The target is a protein from an Armatimonadota bacterium that contains a transcriptional coactivator p15 (PC4) C-terminal domain: MADVSGVEEQVEETAQAQPAAEGQGEAKPHPGALREAEVVAEMEIGRTSKLVFQVGKRRTGDMAFDIREYVDRPARGNSPGYTGPTRSGFRLHEENYEEFLEAVKSIGRALGYHVD

The starting binder is a 76-residue minibinder: QLSKEEMKAEVIRRGNGTEDQFFELEMALGDDDGNMTVAEFAEWAKQNSPDMYRIFLAAQRVAEENGLTLEQFLRQ

Predicted complex (target, then binder):
């Protein structure tokens, strides 16, 4: 248990993407994670799946963000379990952030939300 | 030289692995800029995941048998 490990994301927030839980400790990242990655938000999207929003560095030092499905699938029959990232996701350079944000706002407007 | 897909299938077979585990290897080492060096990955896998270490060794061997570095194989 300890100081910070073993604490699940005890998210009290609403259905929105939530900020990274404080004090999660020094969990080792998955091998494909950005260097110095910081989880800035998570969204539950299923019982065993979530979108994880991360900011970190590429090996070259450039800043990037990653939005990706992470799953925690138990073993079933002859299929082994898996906990980790999936191919469902993408990574963009920091310089693409503002254009990406405007594109997401466009989705909101198309769905009928008021978006400034 | 085998195709990337044939090499992937052989890695999974020899390492008794899964496509998800192969994807984790690709994510770590196969991007244009990669997230880890091969040495960093090897050390991480040895400490954290015997399954991933086994897959890594199989991939390294399959790449070598086909005249490639592991990185060349994964970036095809």
């Amino acid at each position: 248990m300890a100081d910070v490990s073993g604490v699940e994301e005890q998210v009290e927030e609403t259905a929105q993407a939530q900020p990274a839980a404080e004090g999660q400790g020094e969990a080792k990242p998955h091998p494909g994670a950005l260097r110095e990655a910081e989880v800035v938000a998570e969204m539950e999207i299923g019982r065993t799946s979530k979108l994880v929003f991360q900011v970190g560095k590429r090996r070259t030092g450039d800043m990037a963000f990653d939005i990706r499905e992470y799953v925690d699938r138990p073993a079933r029959g002859n299929s082994p379990g898996y906990t980790g990232p999936t191919r469902s996701g993408f990574r963009l350079h920091e310089e693409n952030y503002e254009e990406f944000l405007e594109a997401v706002k466009s989705i909101g407007r198309a769905l009928g939300y008021h978006v400034d | 030289q085998l195709s990337k897909e044939e090499m992937k299938a052989e890695v999974i077979r020899r390492g008794n692995g899964t496509e998800d585990q192969f994807f984790e290897l690709e994510m770590a080492l196969g991007d244009d800029d990669g997230n880890m060096t091969v040495a960093e990955f090897a050390e991480w896998a040895k400490q954290n995941s015997p399954d991933m270490y086994r897959i890594f060794l199989a991939a390294q061997r399959v790449a070598e048998e086909n005249g490639l570095t592991l990185e060349q194989f994964l970036r095809q």

The site on the target combines two loops, one around Pro31 and one around Pro80, with strands carrying Tyr82, Pro85 and several arginines. All structures and outcomes here are computed predictions, with no experiment behind them. Each step mutates the template, meaning the best binder so far.

Binder Thr18 grazes target Pro80, while binder Glu24 packs against and hydrogen-bonds to target Tyr82. Would a T18I, E24L variant lose grip? No, its predicted grip tightens greatly, and it becomes the template. Ile18 rests on target Pro80 and Tyr82, and Leu24 on target Pro31 and Pro85. These rings probably favor nonpolar partners, though neither mutation can be credited alone.

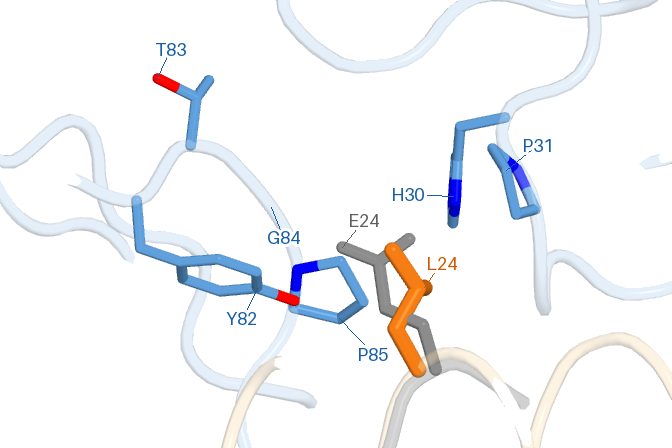
E24L near target Pro31, Tyr82 and Pro85, with the old side chain gray, the new one orange and the target blue. Here and below, any dashes link polar atoms that lie close in one sampled model; a bond that most other predictions lack is treated as absent in the text.

Binder Met27 lies against target Gly32, Arg68 and Pro85, and binder Gly34 makes backbone hydrogen bonds to target Arg35 and Arg59. Do M27S and G34Y reduce the hold? Yes, the modelled hold drops sharply. Tyr34 contacts the target from Gly32 to Arg35, but Ser27 only brushes Gly32. Serine may be too short, or tyrosine too bulky for the binder's loop.

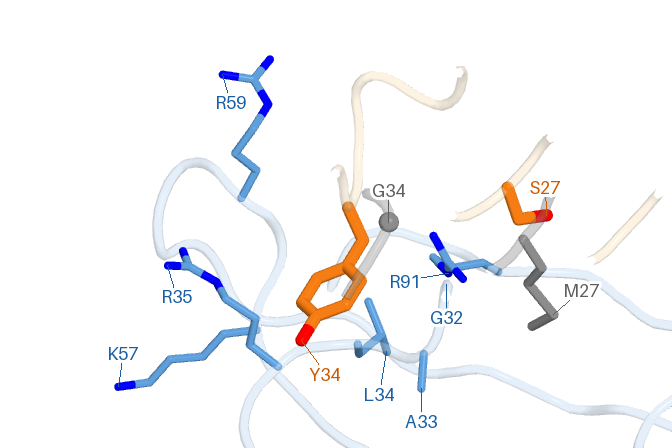
G34Y and M27S near target Gly32, Arg35 and Arg59.

The backbone of binder Asp31 hydrogen-bonds to target Arg59, and binder Phe41 touches target Pro31. How do D31V and F41V alter the interaction? It is predicted to be much diminished. The binder shifts, and neither valine keeps a stable contact. Valine plausibly lacks the reach of phenylalanine's ring.

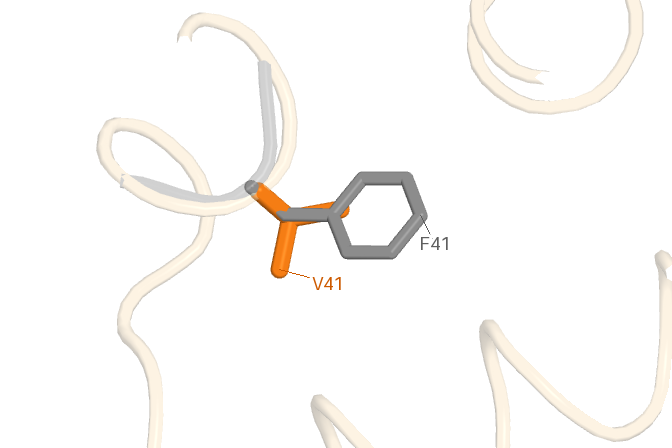
F41V, with the old binder laid onto the new pose.

Binder Phe23 leans on target Thr86 and Arg87, as Phe41 does on target Pro31. Would F23K with F41V loosen the grip? Yes, the computed grip loosens greatly. The binder cannot be placed reliably, so its new contacts are unknown, but lysine may be repelled by the nearby arginines.

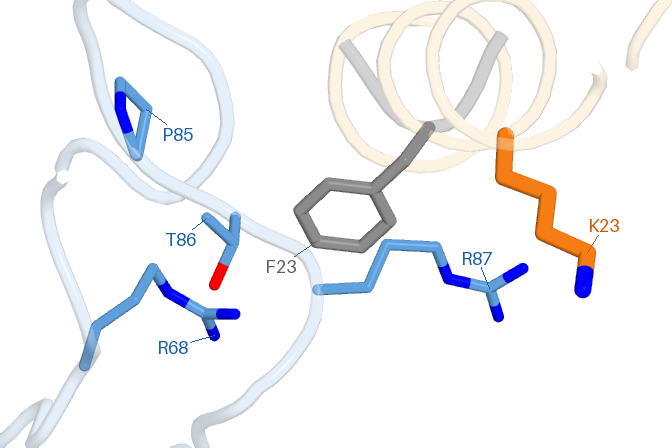
F23K near target Arg68, Thr86 and Arg87.

Binder Glu26 forms a salt bridge with target Arg87, and binder Asp33 with target Arg58 and Arg91. Do E26K and D33E weaken the hold? Yes, the predicted hold is reduced. Glu33 keeps both bridges but stops packing against Arg58, while Lys26 finds no lasting partner. Charge reversal is the likelier cause, though it is not tested alone.

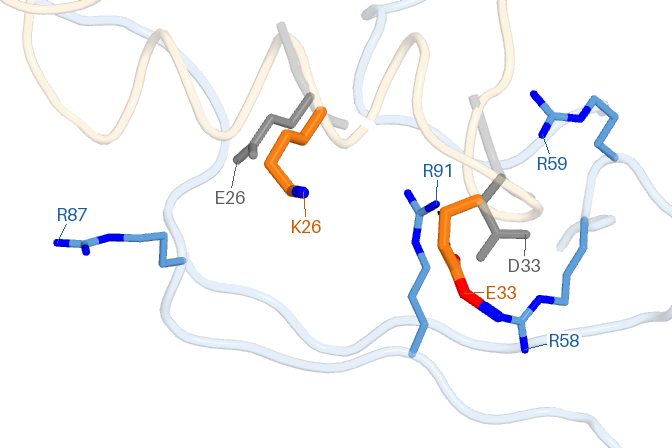
D33E and E26K near target Arg58, Arg87 and Arg91.

Binder Ala28 and Phe41 both touch target Pro31. What do A28R and F41K do to the interaction? The modelled interaction falls steeply, and no dependable pose emerges. Two long positive side chains probably suit neither the nonpolar proline nor this arginine-rich site.

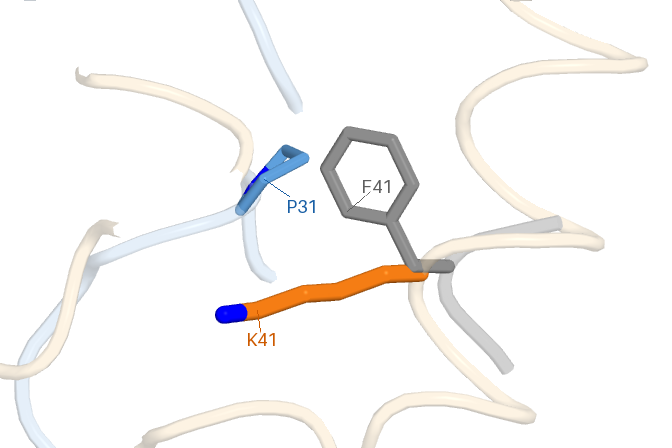
F41K near target Pro31, laid onto the earlier design's pose.

Binder Met27 reaches target Gly32, Arg68 and Pro85, while Asp33 pairs with target Arg58 and Arg91. Would an M27G, D33N variant lose grip? Yes, its expected grip is far looser, and its placement is uncertain. Glycine removes a packing side chain and asparagine removes a charge, so either could be responsible.

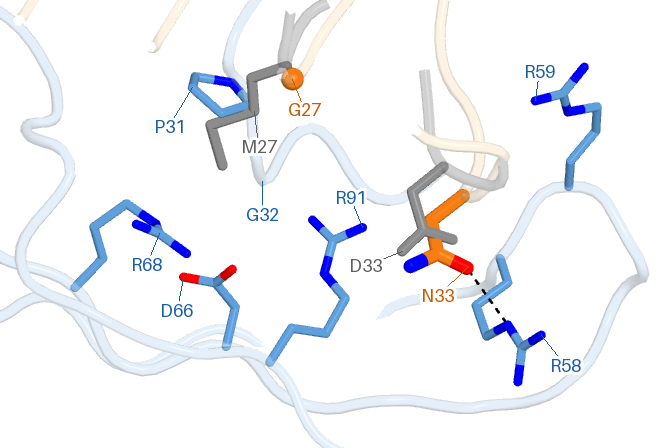
D33N and M27G near target Arg58, Arg68 and Arg91.

Unlike the well-packed Met27, binder Asp32 only skims the target, at Arg59. Do M27E and D32W reduce the hold? Yes, the computed hold is much reduced, with no trustworthy pose. Even beside target Arg68, glutamate may be a poor substitute for nonpolar methionine, though tryptophan could also disturb the binder's loop.

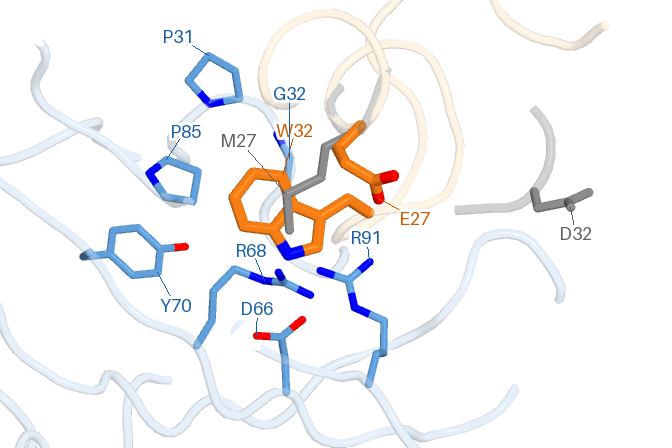
M27E and D32W near target Gly32, Arg68 and Pro85, laid onto the earlier design's pose.

Binder Trp44 touches target Pro31, next to Met27's contact with target Gly32. How does M27E with W44A change the interaction? It is predicted to weaken greatly, and the bound arrangement is unresolved. Both mutations remove nonpolar surface that probably helps seat this target loop.

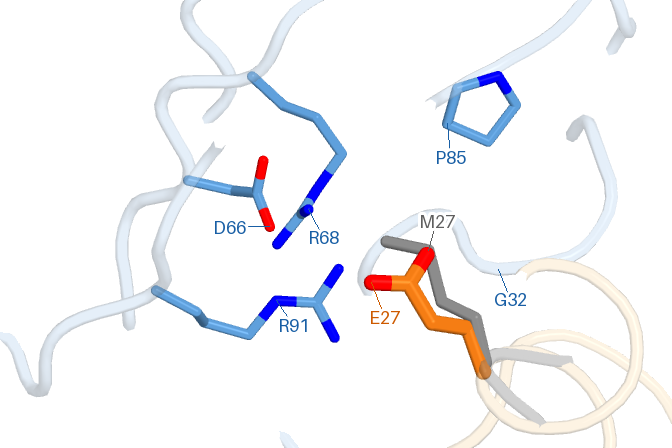
M27E near target Gly32, Arg68 and Pro85, laid onto the earlier design's pose.

Binder Asp20 forms a salt bridge with target Arg73 and touches target Tyr82, while binder Met36 meets target Pro31. Would D20Q and M36L cost grip? Yes, the modelled grip is far looser. Gln20 keeps Tyr82 but loses the bridge, Leu36 keeps Pro31 and adds a backbone hydrogen bond to target Arg59, and the binder shifts. Glutamine may give up the bridge without compensation, though Leu36 could also drive the movement.

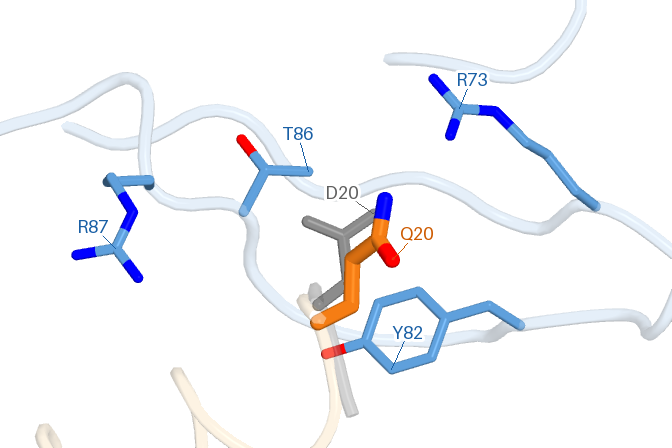
D20Q near target Arg73 and Tyr82.

Binder Ser49 has no regular target partner, whereas Asp20 has Arg73 and Tyr82. Do D20E and S49E lessen the hold? Yes, the predicted hold weakens. Glu20 keeps both partners and Glu49 gains none, but the pose moves, separating binder Met27 from target Pro85 and breaking binder Asp33's bridge to target Arg91. The longer side chain at position 20 may nudge the binder out of register.

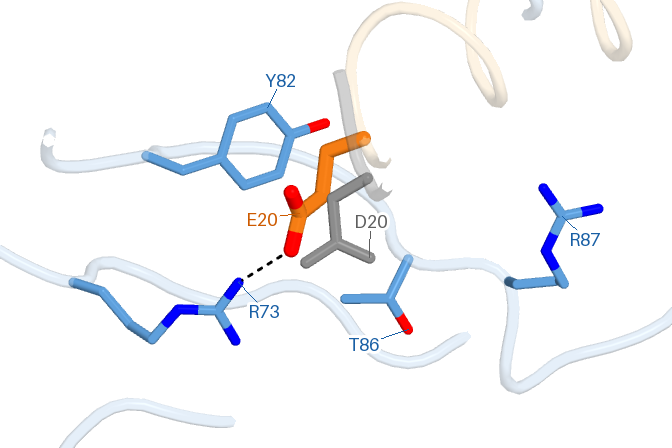
D20E near target Arg73 and Tyr82.

Binder Gly34 bonds through its backbone to target Arg35 and Arg59, and binder Met52 grazes target Tyr82. How do G34A and M52Q affect the interaction? The computed interaction is enhanced, and both mutations join the template. Ala34 keeps only the Arg35 bond and Gln52 still just grazes Tyr82, so the contacts do not explain the gain. Alanine might stiffen the loop while adding little bulk.

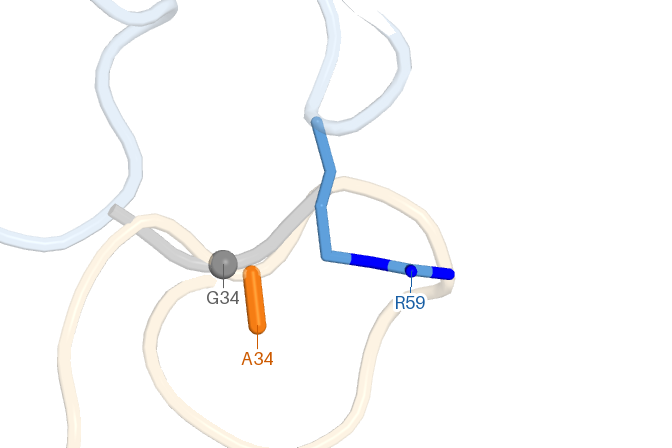
G34A near target Arg59.

Binder Asp20 still engages target Arg73 and Tyr82, and binder Arg75 sits near the similarly charged target Arg59. Would a D20L, R75Q variant lose grip? No, its predicted grip tightens, making it the template. Leu20 trades the salt bridge for packing against target Tyr82 and Thr86, binder Leu24 now reaches Tyr82 too, and Gln75 makes no persistent contact. Better nonpolar packing, relief of repulsion or both could explain this.

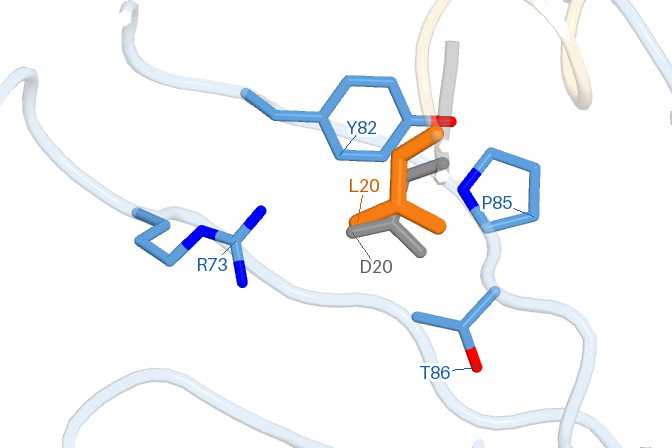
D20L near target Arg73, Tyr82 and Thr86.

Binder Asp33 bridges target Arg58 and Arg91 and bonds to the target backbone at Arg59, while binder Asp51 touches target Pro80. Do D33W and D51P reduce the hold? Yes, the modelled hold falls sharply. Trp33 merely rests against Arg91, and Pro51 loses the Pro80 contact. The missing salt bridges probably matter, and proline may also disturb its helix.

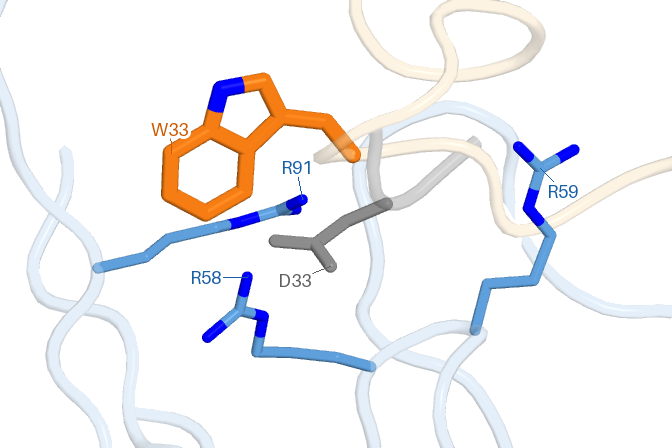
D33W near target Arg58, Arg59 and Arg91.

Binder Leu24 nestles among target Pro31, Tyr82 and Pro85, and binder Ala28 also meets Pro31. How do L24Q and A28E alter the interaction? It is predicted to be greatly diminished. Both new residues make only glancing contacts, and binder Ala34 and Asn35 lose hydrogen bonds. This patch seems to tolerate polar side chains poorly.

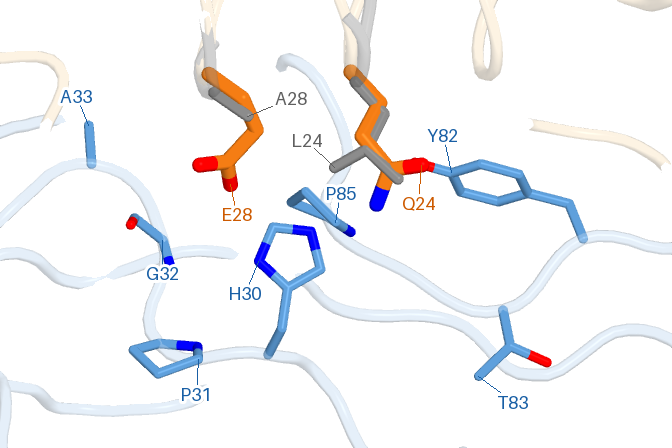
L24Q and A28E near target Pro31, Tyr82 and Pro85.

Binder Gly17 skims target Pro80, and Leu20 lies on target Tyr82 and Thr86. Would G17W with L20Q loosen the grip? Yes, the computed grip is much looser. Trp17 packs against Pro80 and bonds to the target backbone at Gly81, but the pose shifts, Gln20 loses Thr86, and binder Ile18 leaves Pro80 and Tyr82. Tryptophan may displace Ile18, while glutamine probably packs less well than leucine.

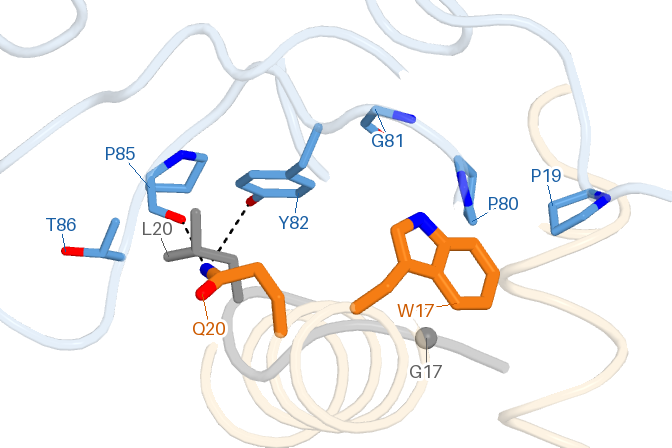
L20Q and G17W near target Pro80, Gly81 and Tyr82, with the old binder laid onto the new pose.

Target Pro80 is touched lightly by binder Gly17 and more closely by binder Asp51. Do G17Y and D51Y weaken the hold? Yes, the expected hold is greatly reduced. Tyr51 keeps Pro80, Tyr17 finds no stable contact, and binder Asp32, Asp33 and Asn35 lose hydrogen bonds. Local contacts offer little explanation, though the loop may need glycine's flexibility at position 17.

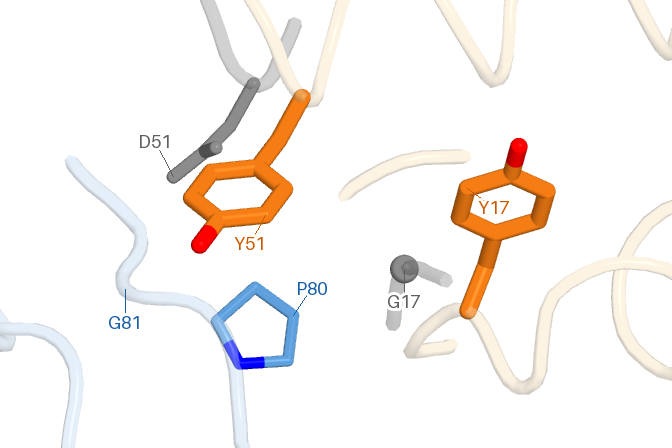
D51Y and G17Y near target Pro80 and Gly81.

The best design carries T18I, D20L, E24L, G34A, M52Q and R75Q, and is predicted to bind far better than the start, with a confidently modelled interface: QLSKEEMKAEVIRRGNGIELQFFLLEMALGDDDANMTVAEFAEWAKQNSPDQYRIFLAAQRVAEENGLTLEQFLQQ

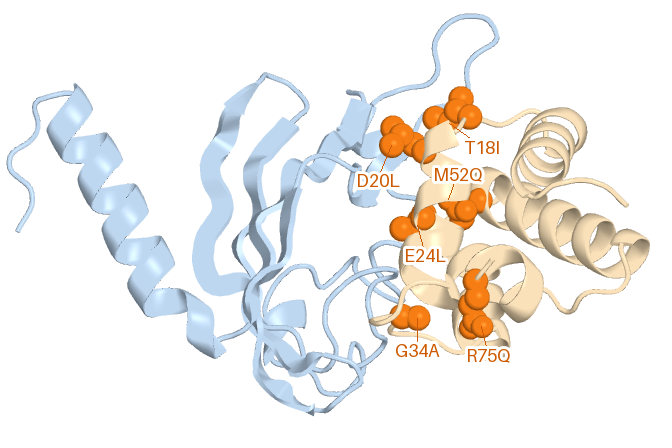
The final complex, with the target pale blue, the binder pale orange and the side chains changed from the start as orange spheres.

The predictions favor a binder that covers target Pro31, Pro80, Tyr82 and Pro85 with nonpolar side chains. Binder Ile18, Leu20, Leu24 and Met27 supply much of that surface, while small Ala28 and aromatic Phe41 and Trp44 gather around target Pro31, and binder Phe23 lies against target Thr86 and Arg87. Around this core, they favor acids facing arginines: binder Glu26 for target Arg87, and binder Asp33 for target Arg58 and Arg91. The favored binder also has a small alanine at 34 beside the hydrogen-bonding Asn35, and a neutral residue at 75.

They disfavor added positive charge, polar or shortened side chains in the core, and bulky rings at binder positions 17, 33 and 34. Because every step pairs two mutations, each preference at a single position remains an inference.